Engineer: The target is a sigma24 family specialized sigma protein of DNA-directed RNA polymerase, from Paenibacillus: MNGVADRTIELLRPVEVLCYQVAYYLLGNAADAAAASEEALLAMYRKPCLKSLTEEELHRLAKDTAIRCSLSRAKAIKIEQDQSSLQRL

The starting antibody Fv is: VH: EVQLVQSGAEVKKPGESLKISCKGSGYNVEKEFIGWVRQMPGKGLEWMGMILPQLSLSYYSEKFKVQVTISADKSISTAYLQWSSLKASDTAMYYCARFNVKKWTGLKYWGQGTLVTVSS VL: DIVMTQTPLSLSVTPGQPASISCRSSQSLVDSKGKNYLHWYLQKPGQSPQLLIYEASKRASGVPDRFSGSGSGTDFTLKISRVEAEDVGVYYCMQDYDLPYTFGQGTKVEIK

Predicted complex (target, then binder):
Amino acid sequence: MNGVADRTIELLRPVEVLCYQVAYYLLGNAADAAAASEEALLAMYRKPCLKSLTEEELHRLAKDTAIRCSLSRAKAIKIEQDQSSLQRL
Amino acid sequence: EVQLVQSGAEVKKPGESLKISCKGSGYNVEKEFIGWVRQMPGKGLEWMGMILPQLSLSYYSEKFKVQVTISADKSISTAYLQWSSLKASDTAMYYCARFNVKKWTGLKYWGQGTLVTVSS
Amino acid sequence: DIVMTQTPLSLSVTPGQPASISCRSSQSLVDSKGKNYLHWYLQKPGQSPQLLIYEASKRASGVPDRFSGSGSGTDFTLKISRVEAEDVGVYYCMQDYDLPYTFGQGTKVEIK
């Protein structure tokens, strides 16, 4: 179990910075980018057959997952901002 | 006013390459995602993928990720859809549409479409 | 992928009569604040699709009030209270809840 978990974490290391960079470009601040990139890495960690991906496929999956998680978080931010605007009235 | 203007209709043979364009106008167009939608003759709408031109950041539907390339030139607010080798099955109408990631109100702005015909 | 299923796929309506189109999603499209990420488009013959209803029930600018949307979660309905000749075309539901975004198959509305 520990050896399998360690290998999966090692496979994700090369794409950690990529996930953060995508999230930062989409979200515009470090805190939100860190949260979204962590969500993306966790989502990838849970995917079956991660170990069978080529380097190019892994890079593409990381970018796609980071985009999905960043847009999901942007949605949550928008909902919070709408509530704040209504409260100010 | 936001507009999306696409390149003109194309008639091609199988095996040829093609790059069609979608130029956005209006304030901050390059800062929003531009999506591509395919409509095969007599068929419904299929979402192909999208790009954020400012960052050249693209996302593909699984069906299309090996069939086409989505790219952009942010300096002219233009997104592209490209085939390296066309097939007859690529015959379709191709629309671009704009996503507003701040509102999630669907695809409000659509280009006029580019008809691509691929035949021997 | 979220599958969007429309019924009926074709609808022939006498002018002035109501029409109703159903859209079902394979997953819930509503967030914790009650917003539905479900939109309706009309593609008139020879034209690009145009946004008709957004967030399940909100009419886009310039859309006549004879069009209404309802439903939440997985079941959505578009209604036309009195069909006019200009309403002919194909109606699509679409979700932007999660990537990849997906359309229903379309419902062709004709005047008989």

Analyst: All structures and outcomes here are computed predictions rather than measurements, and real binding may differ.

Engineer: Numbering each chain sequentially, with H: for heavy, L: for light and no prefix for the target, what does H:V101L + L:Y37R + L:D96N do?

Analyst: H:V101 rests on L71 and L:Y37 on K75, which L:D96 grazes. The variant is a large predicted loss, with no reliable placement on the target. Adding positive charge and removing negative charge beside K75 may repel it, though the bigger leucine could also contribute.

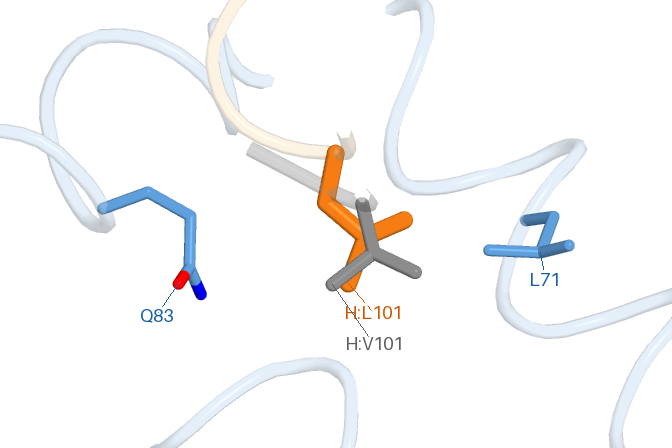
H:V101L with L71 and Q83, showing the old side chain in gray, the new in orange and target residues in blue. Only one of the repeated predictions is pictured each time, with dashes for its possible hydrogen bonds; a bond that most other predictions lack is treated as absent in the text.

Engineer: What about H:K103T + L:Y97I?

Analyst: H:K103 has no stable contact, while L:Y97 makes a backbone hydrogen bond with K75. The calculation favors the pair, so this becomes the template for subsequent mutations. H:T103 brushes K78 and L:I97 brushes K75. Such light contacts explain little, though shedding a positive charge near target lysines may help.

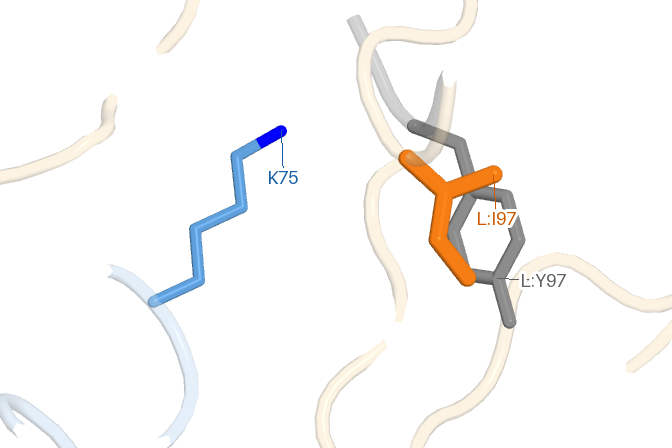
L:Y97I beside K75.

Engineer: And L:Y101D?

Analyst: L:Y101 just reaches L71. The mutation is predicted to be damaging, and the template stays. Aspartate makes no lasting contact, and its charge probably suits the neighborhood of a leucine poorly.

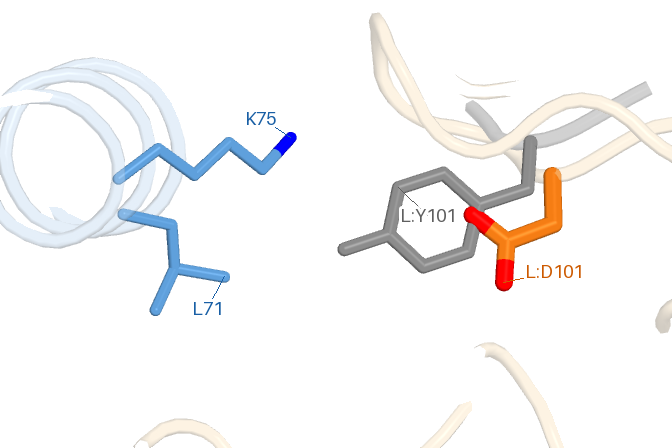
L:Y101D with L71 and K75.

Engineer: How does L:V30L + L:K35R fare?

Analyst: Neither original residue holds a steady contact. The pair is predicted to be tolerated, without benefit, and is not kept. L:L30 stays out of contact, L:R35 lies against K78, and H:T103 gains a backbone hydrogen bond with K78. Repulsion between arginine and lysine may cancel those additions.

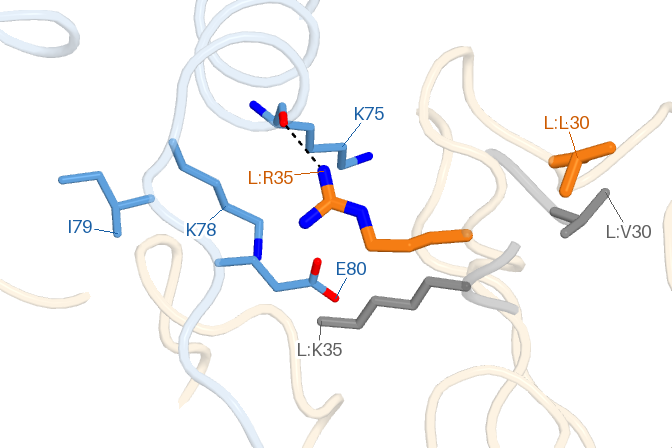
L:K35R + L:V30L with K75, K78, I79 and E80.

Engineer: What happens with H:L57P + H:V101L?

Analyst: H:L57 nestles among V22, L26, K63 and I67, while H:V101 has no steady contact in this template. The calculation strongly disfavors the variant and finds no dependable pose. Proline may distort CDR-H2, but H:V101L has now appeared in both variants that lack a pose, so either could be responsible.

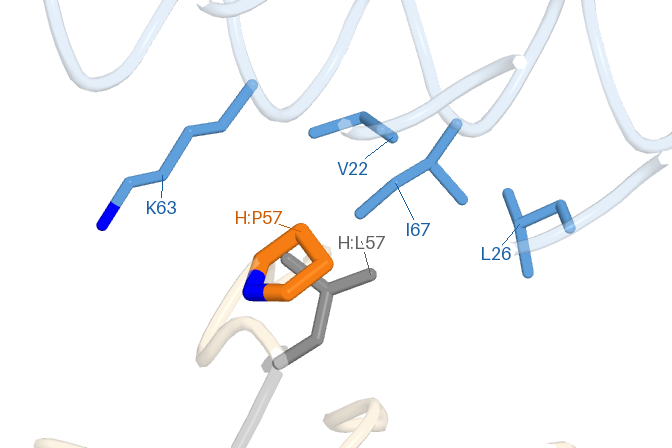
H:L57P with V22, L26, K63 and I67.

Engineer: What does L:D31F do?

Analyst: L:D31, in CDR-L1, only skims I79. This is a predicted gain and becomes the template. Phenylalanine spreads across S72, K75, A76 and I79. The mutation stands alone, so it earns the credit, probably because the ring covers nonpolar helix surface that aspartate cannot.

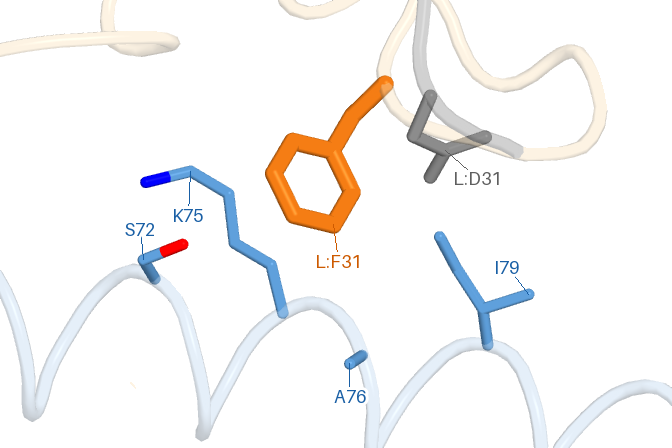
L:D31F with S72, K75, A76 and I79.

Engineer: And H:L57N + L:Y101F?

Analyst: H:L57 contacts V22, K63 and I67, and L:Y101 grazes L71. A large predicted loss follows. H:N57 misses V22, and L:F101 has no stable contact. Elsewhere, H:F33 trades L26 for L71, and L:D98 and L:L99 release R68. A polar residue in the hydrophobic patch may shift the interface, although the lost tyrosine hydroxyl could matter too.

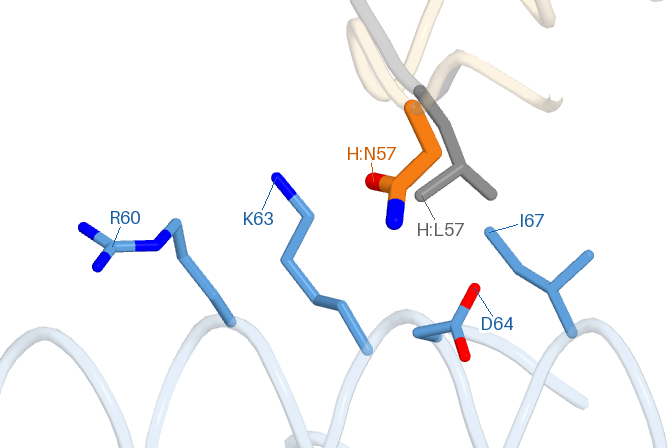
H:L57N with R60, K63, D64 and I67, the old binder overlaid on the new pose.

Engineer: How about H:Y59F + L:F31L + L:L99A?

Analyst: H:Y59 meets D64, I67 and R68, L:F31 covers its helix patch, and L:L99 leans on R68. The combination is predicted to be very damaging. H:F59 loses I67, L:L31 keeps only K75, and L:A99 scarcely reaches R68. Each side chain shrinks, so reduced packing is the likely cause.

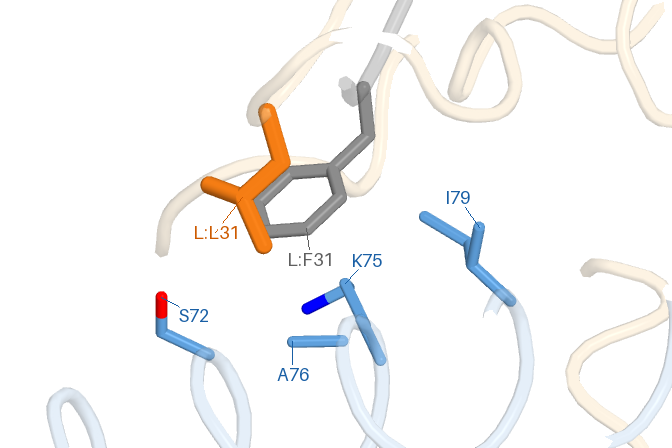
L:F31L with S72, K75, A76 and I79.

Engineer: What comes of H:W104F + L:F31N + L:K35N?

Analyst: H:W104 sits on L71 and K75, and L:F31 on its patch. L:K35 touches I79 and forms a salt bridge with D82, but lies near K78. The prediction is essentially unchanged, so the template stays. H:F104 adds A74, L:N31 makes only glancing contacts, and L:N35 keeps I79. Relief of repulsion at K78, plus a new salt bridge from L:E55 to that lysine, may offset the missing ring.

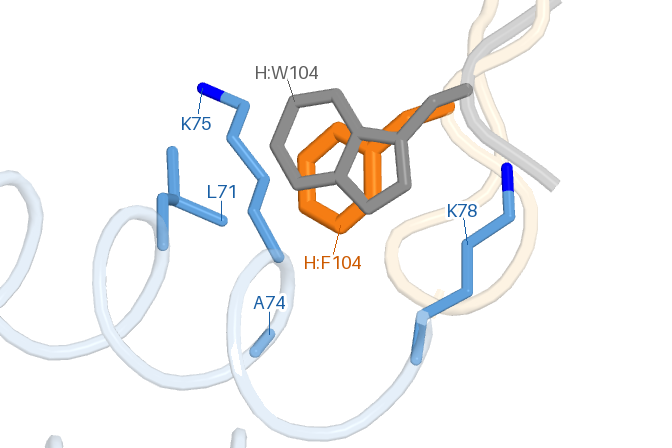
H:W104F with L71, A74, K75 and K78.

Engineer: And H:W104Y + L:Y37F?

Analyst: Both original rings touch K75, and H:W104 also meets L71. The pair is predicted to be advantageous and is carried forward. H:Y104 keeps K75, while L:F37 contacts both K75 and I79. L:K33 gains a salt bridge with E80, and L:K35 leaves both K78 and D82. Better nonpolar coverage of I79 may help, but neither mutation is isolated.

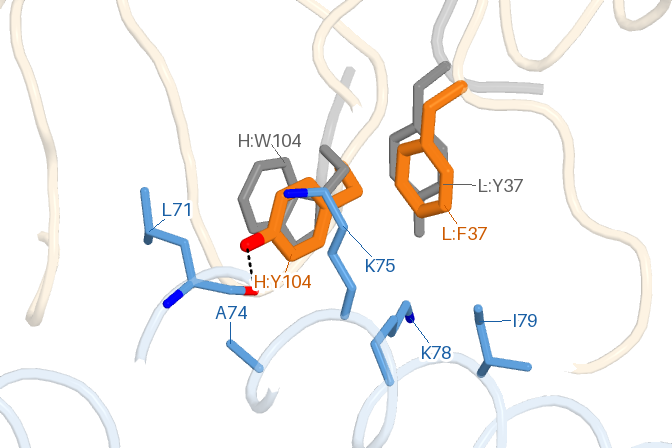
H:W104Y + L:Y37F with L71, A74, K75, K78 and I79.

Engineer: What about H:L57D + L:L99Y?

Analyst: H:L57 lies against V22, K63 and I67, and L:L99 against R68 and L71. The variant is heavily disfavored by the calculation. H:D57 forms a salt bridge with K63 but gives up V22 and I67, while L:Y99 adds I67 and hydrogen bonds with D64 and R68. The new polar bonds apparently cannot replace the leucine's hydrophobic packing, though the tyrosine may carry its own cost.

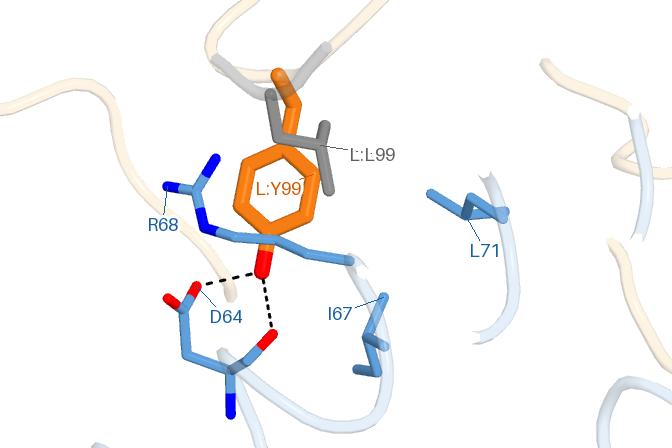
L:L99Y with D64, I67, R68 and L71.

Engineer: How does H:Y59R + H:K102D + L:D98R come out?

Analyst: H:Y59 rests on D64 and I67, H:K102 brushes K78, and L:D98 forms a salt bridge with R68. The predicted loss is large. The antibody adopts a different pose, with H:R59 hydrogen bonding to the backbone of Y25 and L26, L:R98 on Y24, and H:D102 near the target's similarly charged E55. Reversing the charge that faces R68 plausibly helps dislodge it.

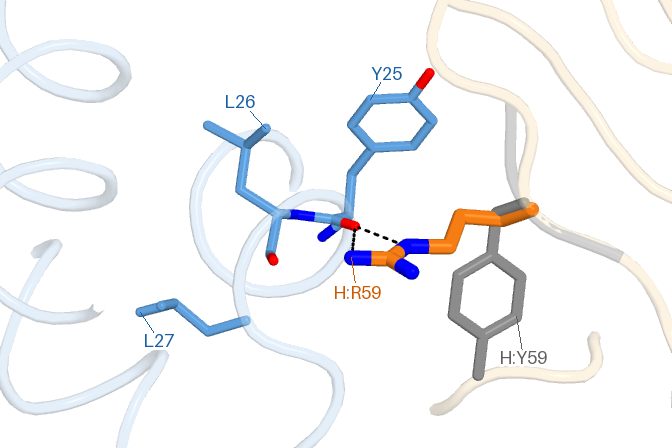
H:Y59R with Y25, L26 and L27, the old binder overlaid on the new pose.

Engineer: And H:Y59Q + L:F31V + L:I97K?

Analyst: H:Y59 touches D64 and I67, L:F31 covers its patch, and L:I97 has a backbone hydrogen bond with K75. Together the mutations are predicted to be severely damaging. H:Q59 retains only D64, L:V31 only I79, and L:K97 hardly meets K75. Losing both rings and placing a lysine beside K75 could each contribute.

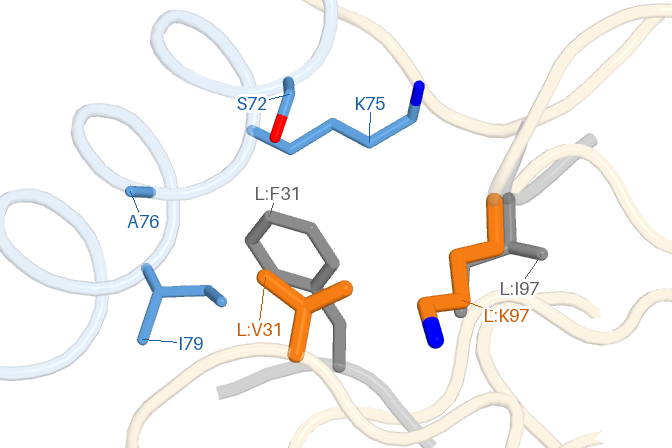
L:F31V + L:I97K with S72, K75, A76 and I79.

Engineer: What does L:F31D + L:D98E do?

Analyst: L:F31 spans S72, K75, A76 and I79, and L:D98 pairs with R68. The calculation strongly disfavors this variant. L:D31 merely grazes I79, undoing the earlier improvement. L:E98 loses the salt bridge despite keeping its charge, which hints that side-chain length matters there.

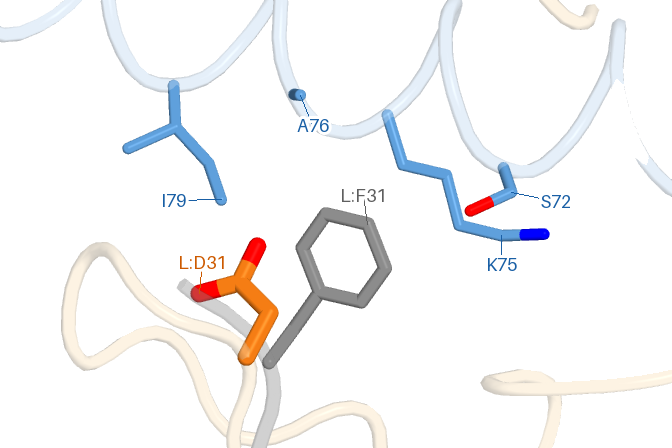
L:F31D with S72, K75, A76 and I79.

Engineer: How about L:F31Y + L:F37Q?

Analyst: L:F31 holds that same patch, and L:F37 contacts K75 and I79. The result is a predicted loss. L:Y31 preserves the packing and adds hydrogen bonds with S72, but L:Q37 only brushes K75, and L:K33 leaves I79 and E80. Removing the L:F37 ring seems the likelier cause.

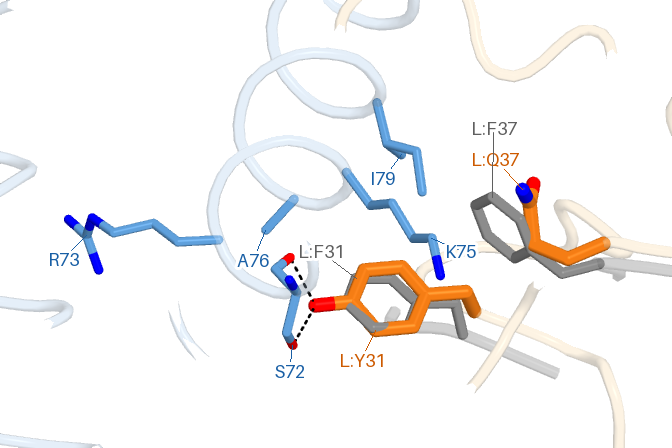
L:F31Y + L:F37Q with S72, R73, K75, A76 and I79.

Engineer: And H:Y104Q + L:S32K + L:K35Y?

Analyst: H:Y104 rests on K75, L:S32 skims A76 and I79, and L:K35 touches I79. This brings a predicted gain and becomes the template. H:Q104 lies against L71 and K75, hydrogen bonding to the L71 backbone and to K75. L:K32 meets A76, and L:Y35 keeps I79 while hydrogen bonding to D82. Combining polar bonds with packing may outweigh the loss of the salt bridge from L:K33 to E80, though the credit cannot be divided.

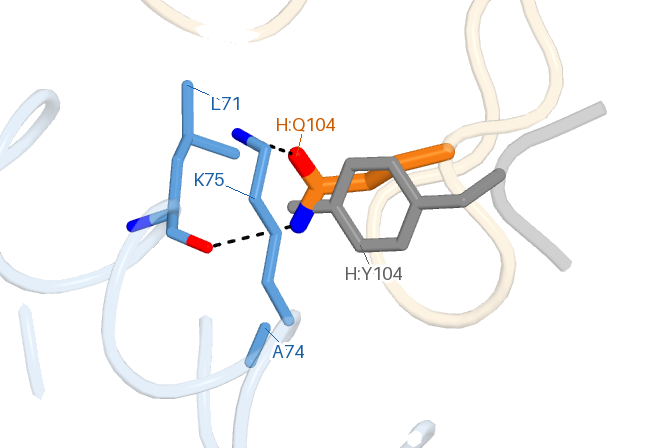
H:Y104Q with L71, A74 and K75.

Engineer: Which design is best overall?

Analyst: This last template, a large predicted gain over the start, with a confidently modelled interface. It carries H:K103T + H:W104Q + L:D31F + L:S32K + L:K35Y + L:Y37F + L:Y97I: VH: EVQLVQSGAEVKKPGESLKISCKGSGYNVEKEFIGWVRQMPGKGLEWMGMILPQLSLSYYSEKFKVQVTISADKSISTAYLQWSSLKASDTAMYYCARFNVKTQTGLKYWGQGTLVTVSS VL: DIVMTQTPLSLSVTPGQPASISCRSSQSLVFKKGYNFLHWYLQKPGQSPQLLIYEASKRASGVPDRFSGSGSGTDFTLKISRVEAEDVGVYYCMQDIDLPYTFGQGTKVEIK

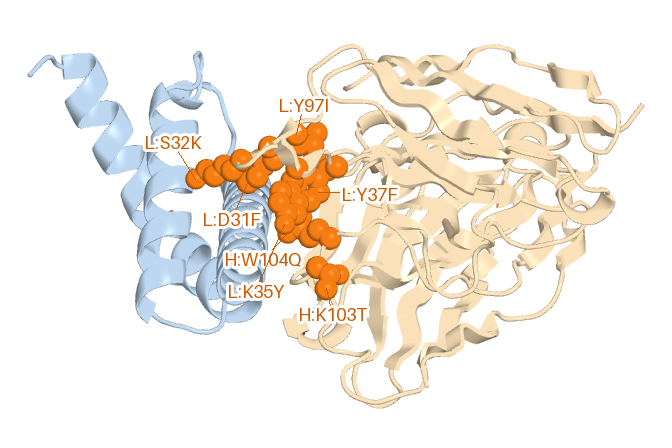
The final complex, with the target pale blue, the binder pale orange and side chains that differ from the start as orange spheres.

Engineer: What does this target want from a binder?

Analyst: The predictions favor nonpolar coverage of two patches: H:L57 and H:Y59 around V22 and I67, and L:F31 and L:F37 around K75 and I79. The ring at L:31 has the clearest support, although asparagine is tolerated there alongside other changes. Most other preferences are inferred from combined mutations.

Around that packing, the favored design places a short acid, L:D98, at R68, a leucine, L:L99, on L71, and neutral hydrogen-bonding side chains, H:Q104 and L:Y35, at K75 and D82. The calculation disfavors variants that put proline or polar residues at H:57, replace H:Y59, enlarge H:V101 to leucine, remove the ring at L:37, place aspartate at L:101, or add positive charge at L:37, L:97 or L:98, facing K75 and R68.